The nanobody covered a patch of helices and loops on an LmbE family protein from Paraburkholderia. This surface combined aromatic rings and histidines with a nonpolar stretch of methionine and valine, and carried several acidic side chains.

Target sequence: MESNQRLLVISPHLDDAVLSCGLLLAAHPGTVVCTVFTAPPAENITTDWDRAAGFADAFEAMRTRQAEDREALGLLSALPVHLLFRDAQYHASPGADELMTALSQIVAHAKPTRVLMPLGLFHSDHVMVANACLALMRRQPATRFIAYEDVPYRRMSGVVQERLCDLAKRGYAADAPHALDVPGTTQHERMKRAALDAYRSQLRAFGPEGQASLFSPERYWQLGRDESSRHPQSA

Starting nanobody: QLQLVESGGGLVQAGGSLRLSCTASGSMYDNGWFRQGPGKEREFVAYIGPDGGLTNYADSVKGRFTISRDNAKNTLYLQMNSLKSEDTAVYYCAVSAGYNSPEVVWGKGTRVTVSS

Predicted structure:
């Protein structure tokens, strides 16, 4: 029964799906991973992050990071989709409606039974993608939406709880983490580690302190509409 | 390594205002303010994205606190108005070590005491 689930994982950057969902991906071959921020800027520039990752410029960076993502997802037997939006370091961030529209087209094509989205912790690109997914969820009542905790930021004291409170104010209930049937086998852990290692440029930029938490337990929240909080206009 | 220095804390009467500053030794990306009250765990206060367009606030401070940034000075601000005794805490700034870094750099903190 559960083996017939079609998963779609929405990833802000070229690494986030594996960082936060690599065990889940290892357990579900054939999962589509749609990454939002994959495009180089219009003009070739050099940013501090791209330099820290070992790149001379943004064109080299994005070409190489796209290839790293295909390698990593290939090791997990996952299927990459790149949306070619520009992330905030390139100063051409998309609008919320533009993101929601692009994600809606991916959902219409892939026809997933479950969408895994970032919870949207701390990083503005993650929050932007998460908010677009929440808007999409309102238009997709038959599809289950599950938020994954963004591994790089969930350790920040209070950040997860504050985000869950914000979701509740927006009319979205987040149920306590359900055990997704991620076997957590030694083999799946090795597969996730191998896939993480394919993001060589990002590991370089993370450095030792940034890498310390990358292989932490995956956590998920089942999202739903909180109908009890949706009566502000019924009077 | 990115270095952070908070300032602007002090003793203030309830209903008063303070402005906290956090100056970084280099470029800042995603930023936040956190606080730890006596005997409590550190909690989120406010967040601001790199371009200043995306902000979020804890419910306990919404409408009273304003986060802002001056990228030319590598400085993050927290304007705290209508202070309450519950706002007494050590306030910490938190900054991503780099644009996509999973490492978060914390300041050493600045103490705010709100007297009744």
């Amino acid at each position: 029964m559960e083996s017939n689930q079609r998963l779609l994982v929405i990833s802000p950057h070229l690494d986030d799906a594996v960082l936060s969902c690599g065990l889940l991906l290892a357990a579900h071959p054939g999962t589509v991973v749609c990454t939002v921020f994959t495009a180089p800027p219009a003009e070739n520039i050099t940013t501090d992050w791209d330099r820290a990752a070992g790149f001379a410029d943004a064109f080299e960076a994005m070409r190489t990071r796209q290839a790293e993502d295909r390698e990593a997802l290939g090791l997990l037997s996952a299927l990459p989709v790149h949306l070619l939006f520009r992330d905030a370091q390139y100063h051409a961030s998309p609008g919320a409606d533009e993101l929601m529209t692009a994600l809606s087209q991916i959902v219409a094509h892939a026809k997933p039974t479950r969408v895994l989205m970032p919870l949207g912790l701390f990083h503005s690109d993650h929050v932007m993608v998460a908010n677009a997914c929440l808007a999409l969820m309102r238009r997709q009542p038959a599809t289950r939406f599950i938020a994954y905790e963004d591994v790089p930021y969930r350790r920040m004291s209070g950040v997860v709880q504050e985000r869950l409170c914000d979701l509740a104010k927006r009319g979205y209930a987040a149920d306590a983490p359900h055990a997704l049937d991620v076997p957590g086998t030694t083999q799946h852990e090795r597969m996730k580690r191998a896939a993480l290692d394919a993001y060589r440029s990002q590991l370089r930029a993370f450095g030792p302190e940034g890498q310390a938490s990358l292989f932490s337990p995956e956590r998920y929240w089942q999202l739903g509409r909180d109908e009890s909080s949706r009566h502000p206009q019924s009077a | 390594q990115l270095q952070l220095v908070e300032s602007g804390g002090g003793l203030v009467q309830a209903g008063g205002s303070l402005r906290l500053s956090c100056t970084a030794s280099g470029s800042m990306y995603d930023n936040g303010w956190f606080r730890q009250g006596p005997g409590k765990e550190r909690e989120f206060v406010a967040y601001i994205g790199p371009d200043g367009g995306l902000t979020n606030y804890a419910d306990s401070v919404k409408g009273r606190f304003t986060i802002s940034r001056d990228n030319a000075k590598n400085t993050l601000y927290l304007q705290m108005n209508s202070l309450k005794s519950e706002d007494t805490a050590v306030y910490y700034c938190a900054v991503s070590a780099g644009y996509n870094s999973p490492e978060v750099v914390w300041g050493k903190g600045t103490r705010v005491t709100v007297s009744s």

All structures and all judgements of binding here came from computation, not from experiment. Residues were numbered sequentially along each chain, without an antibody numbering scheme.

In the starting model, the binder's CDR3 loop lay against target Trp49, His123, Phe206 and their neighbours. CDR1 and CDR2 met target Phe122 to Val127, while framework residues covered the stretch from target Met156 to Lys169. Each design was built on, and compared with, the best so far, called the incumbent.

Pro102Tyr, in CDR3, was predicted to be severely damaging. The proline had nestled among target Pro152, Phe206, Gly210 and Leu214, and the variant could not be placed reliably. Tyrosine may have been too bulky for this nonpolar niche, or the loop may have needed proline's rigidity.

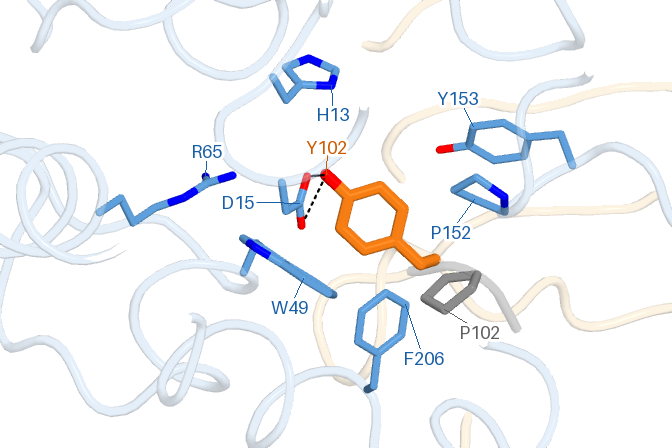
Pro102Tyr, with the old side chain in gray, the new one in orange, and target residues including Trp49, Pro152 and Phe206 in blue. Dashes in these pictures mark polar contacts in a single prediction; the description keeps to bonds found in a majority of the models.

Asp30Met/Pro102Ile was expected to hurt badly. In CDR1, Asp30 had hydrogen-bonded to target His123 and Ser124, a role for which methionine is poorly suited. No dependable complex emerged, so the cost of that substitution could not be separated from the cost of replacing the proline.

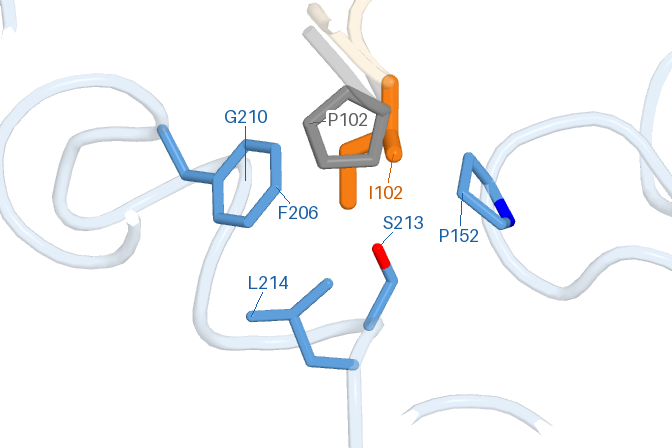
Pro102Ile beside target Pro152, Phe206, Gly210, Ser213 and Leu214.

Pro102Thr was predicted to do heavy damage. The model left the binding arrangement unresolved. Because threonine is close to proline in size, bulk alone seemed an unlikely cause, pointing instead to the ring's shape or its restraint of the backbone.

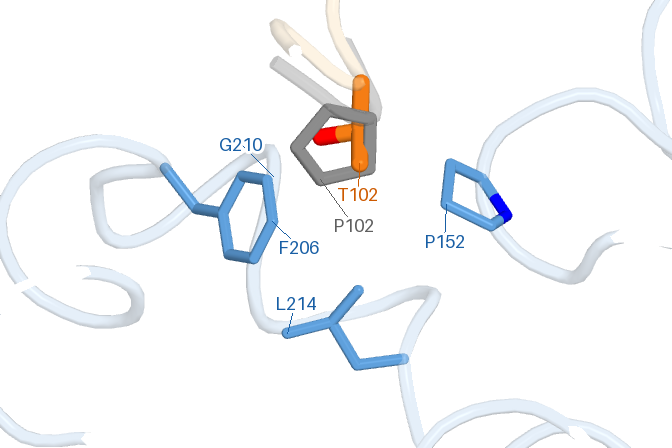
Pro102Thr among target Pro152, Phe206, Gly210 and Leu214.

Gly49Gln/Asn56Tyr, in the CDR2 region, was expected to hurt greatly. Binder Gly49 had only grazed target Ser124, and Asn56 had been just as marginal against target Asp166. The variant had no trustworthy placement, and such faint original contacts did not explain the loss.

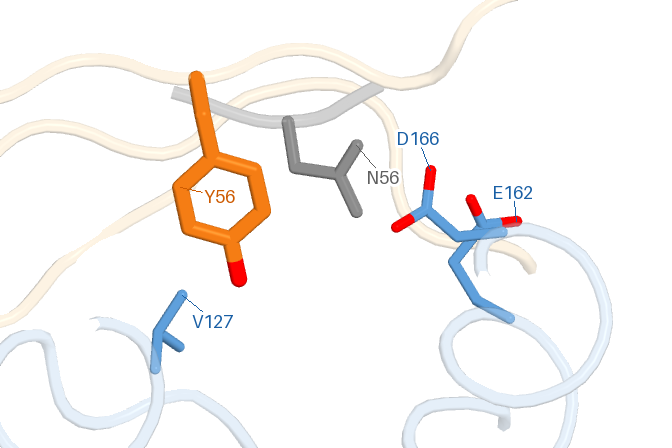
Asn56Tyr with target Val127, Glu162 and Asp166.

For Gly32Tyr, at the end of CDR1, the prediction was severe damage. The glycine had made glancing contact with target Phe122, and the variant yielded no reliable complex. A large ring may have crowded a spot where the absence of a side chain let the proteins approach closely.

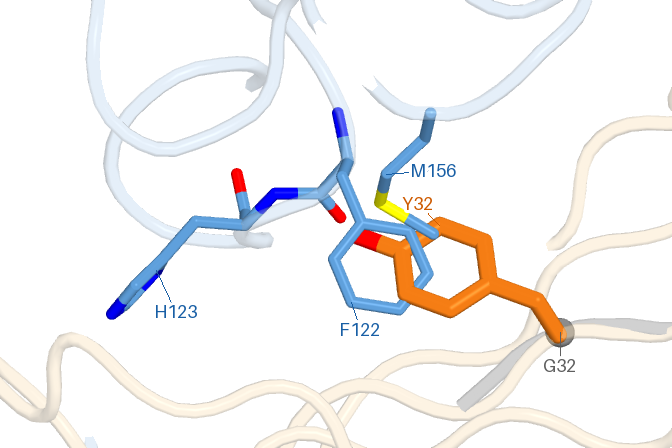
Gly32Tyr laid onto the incumbent's pose, near target Phe122, His123 and Met156.

Asn100Leu, in CDR3, was expected to hurt. The asparagine had hydrogen-bonded to target His13 and His123 while resting against Trp49. Leucine has a similar size but no polar group to offer the histidines, a plausible cause, although its own position remained uncertain.

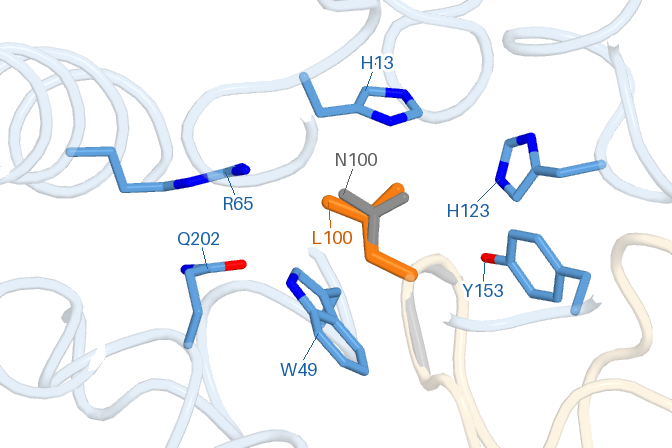
Asn100Leu amid target residues including His13, Trp49 and His123.

Asn31Val/Tyr99Phe was predicted to be advantageous and replaced the starting design as the incumbent. In CDR1, position 31 merely brushed target Phe122 before and after. In CDR3, Phe99 kept the ring's contacts with target Trp49, Asp87, Ala88, Gln89 and His123, along with a hydrogen bond from its own backbone to His123. It gave up the tyrosine's bonds to target Asp125 and the Ala88 backbone. The hydroxyl therefore appeared dispensable, perhaps because its bonds did little more than repay the cost of removing it from water. Neither substitution was tested alone, so the credit belonged to the pair.

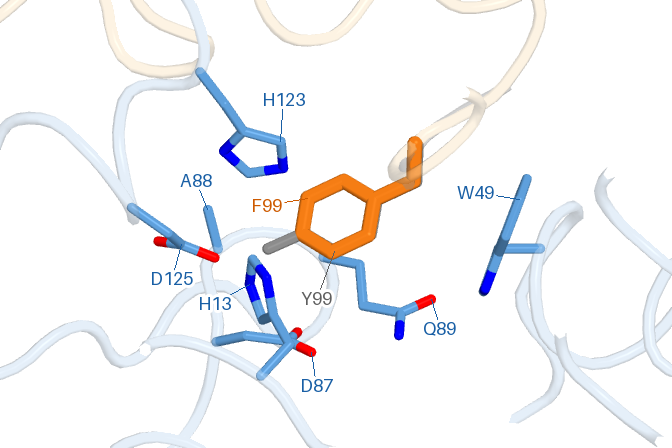
Tyr99Phe surrounded by target residues including Trp49, Ala88, His123 and Asp125.

Ser101Thr was predicted to be highly damaging. This CDR3 serine had lain against target Trp49, and with threonine the model settled on no credible arrangement. The added methyl group may have crowded the tryptophan or strained the loop by branching close to the backbone.

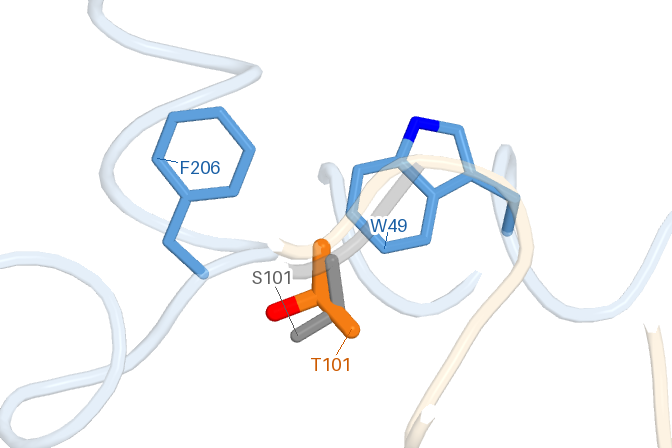
Ser101Thr next to target Trp49 and Phe206.

Glu103Ala, further along CDR3, was expected to help and was carried forward. The binder's glutamate had placed its negative charge near that of target Glu209. Alanine still touched Glu209 but carried no charge, so relief of repulsion was the likely benefit.

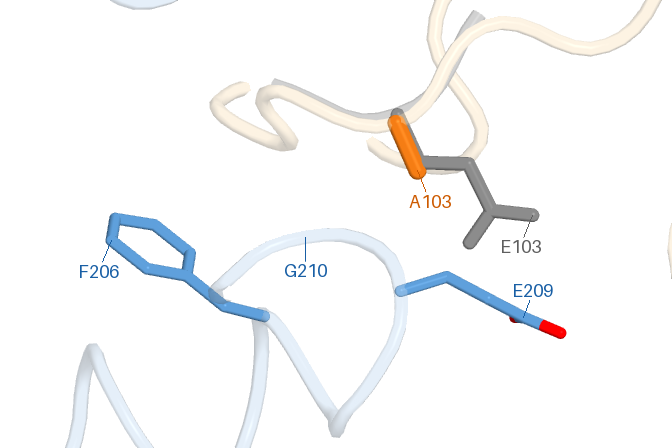
Glu103Ala alongside target Phe206, Glu209 and Gly210.

Asn56Tyr/Asn100His was predicted to be damaging, and the incumbent stood. Tyr56 replaced faint contacts near target Glu162 and Asp166 with packing against Val127 and a hydrogen bond to Arg163. His100 stayed against target His13 and Trp49 and kept the bond to His13, but exchanged His123 for Asp87 as a partner. Elsewhere, binder Phe44 reached target Gly158, while binder Asp59 lost its packing against target Lys169. The missing His123 bond may have mattered, consistent with the leucine result, but the paired substitutions prevented a firm assignment.

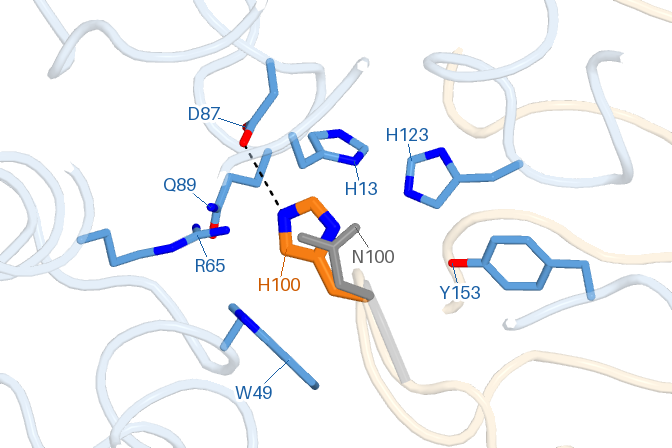
Asn100His with target residues including His13, Trp49, Asp87 and His123.

Tyr47Asn, at the start of CDR2, was predicted to be advantageous, and it joined the incumbent. The tyrosine had touched target Phe122 and Ser124 and hydrogen-bonded to the backbone of each, whereas asparagine kept only the Phe122 interactions. In the framework, binder Phe34 gained contact with target Ser157, and binder Phe44 gained a backbone-to-backbone hydrogen bond with Ser157 and contact with Gly158. Packing between binder Asp59 and target Lys169 was lost. The smaller side chain may have let the framework settle closer to the target loop.

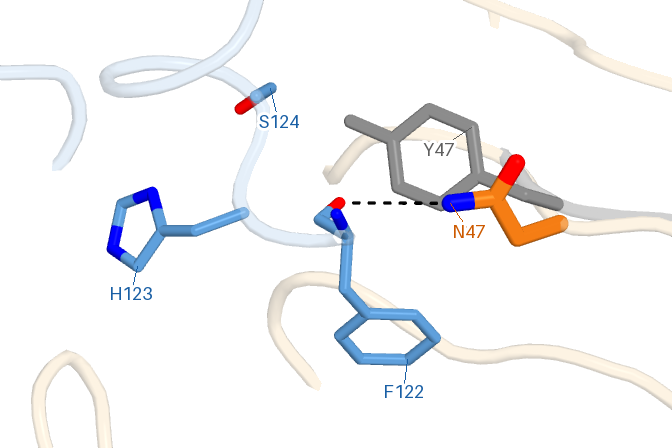
Tyr47Asn beside target Phe122, His123 and Ser124.

Pro102Val was expected to hurt substantially. Valine retained the proline's packing partners and added a hydrogen bond from its backbone to target Arg155, while binder Asp30 gained one to target His123. However, binder Phe34 lost touch with target Ser157, as did binder Ala103 with target Glu209. Filling the niche with a nonpolar group was apparently not enough, which again suggested that proline held the loop in shape.

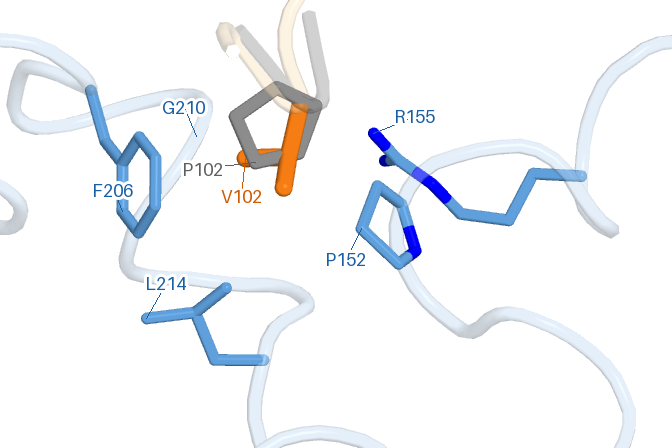
Pro102Val among target Pro152, Arg155, Phe206, Gly210 and Leu214.

With Asp30His/Pro102Asn, the predicted damage was large. His30 preserved most of the aspartate's interactions and hydrogen-bonded to target His123. Asn102 bonded to target Ser213 and the Gly210 backbone but no longer reached Leu214. The binder shifted, and its Phe34, Arg42 and Phe44 lost their interactions with target Ser157. The new polar bonds seemed a poor exchange for the earlier seating, though neither substitution could be blamed alone.

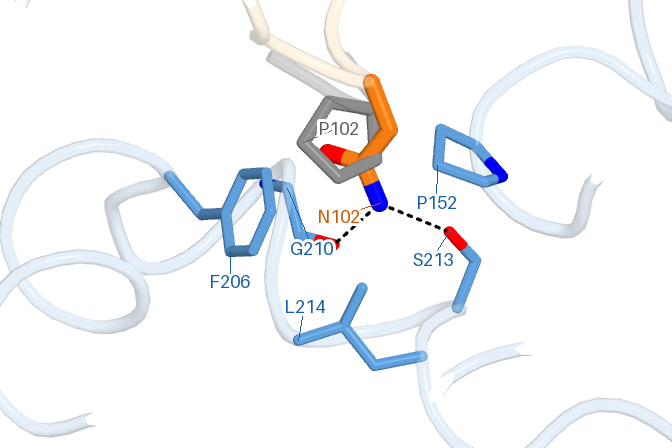
Pro102Asn with target Pro152, Phe206, Gly210, Ser213 and Leu214.

Gly32Arg was predicted to be strongly damaging. The arginine leaned on target Phe122 and formed a salt bridge with Glu162. Binder Ser96 also reached Phe122, and the backbone of binder Asn100 bonded to target Tyr153. Yet binder Phe34 came away from target Met156, Ser157 and Val159. As with tyrosine here, added bulk probably disturbed the fit, and a favorable charge pair did not appear to compensate.

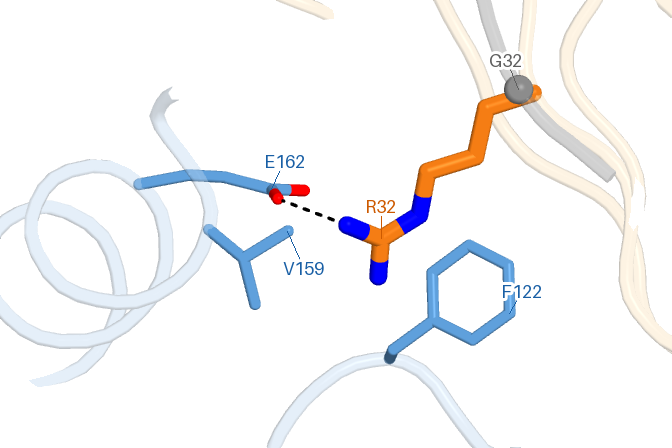
Gly32Arg near target Phe122, Val159 and Glu162.

The best design overall carried Asn31Val/Tyr47Asn/Tyr99Phe/Glu103Ala. Together these substitutions were expected to help greatly relative to the start, and the interface was modelled with confidence.

Final nanobody: QLQLVESGGGLVQAGGSLRLSCTASGSMYDVGWFRQGPGKEREFVANIGPDGGLTNYADSVKGRFTISRDNAKNTLYLQMNSLKSEDTAVYYCAVSAGFNSPAVVWGKGTRVTVSS

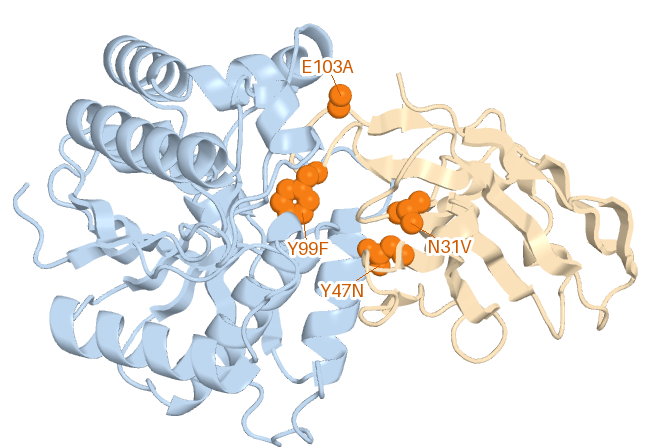
The whole final complex, with the target in pale blue, the binder in pale orange, and the side chains that differ from the start as orange spheres.

The predictions favored a binder with a closely fitted CDR3. It had an aromatic ring at 99 against target Trp49 and His123, asparagine at 100 beside the target histidines, a small serine at 101, and proline at 102 among target Pro152, Phe206, Gly210 and Leu214. At 103, a small neutral residue suited the neighbouring target Glu209 better than an acid did. Outside CDR3, the compact polar binder residues Asp30 and Asn47 hydrogen-bonded to the target's Phe122 to Ser124 segment, while binder Phe34, Phe44 and Val104 covered the stretch from target Met156 to Glu162.

The predictions argued against replacing the binder's Pro102, adding bulk at 32, branching at 101 or putting leucine in place of the polar side chain at 100. They also disfavored designs that gained hydrogen bonds or a salt bridge while losing framework contact around target Ser157.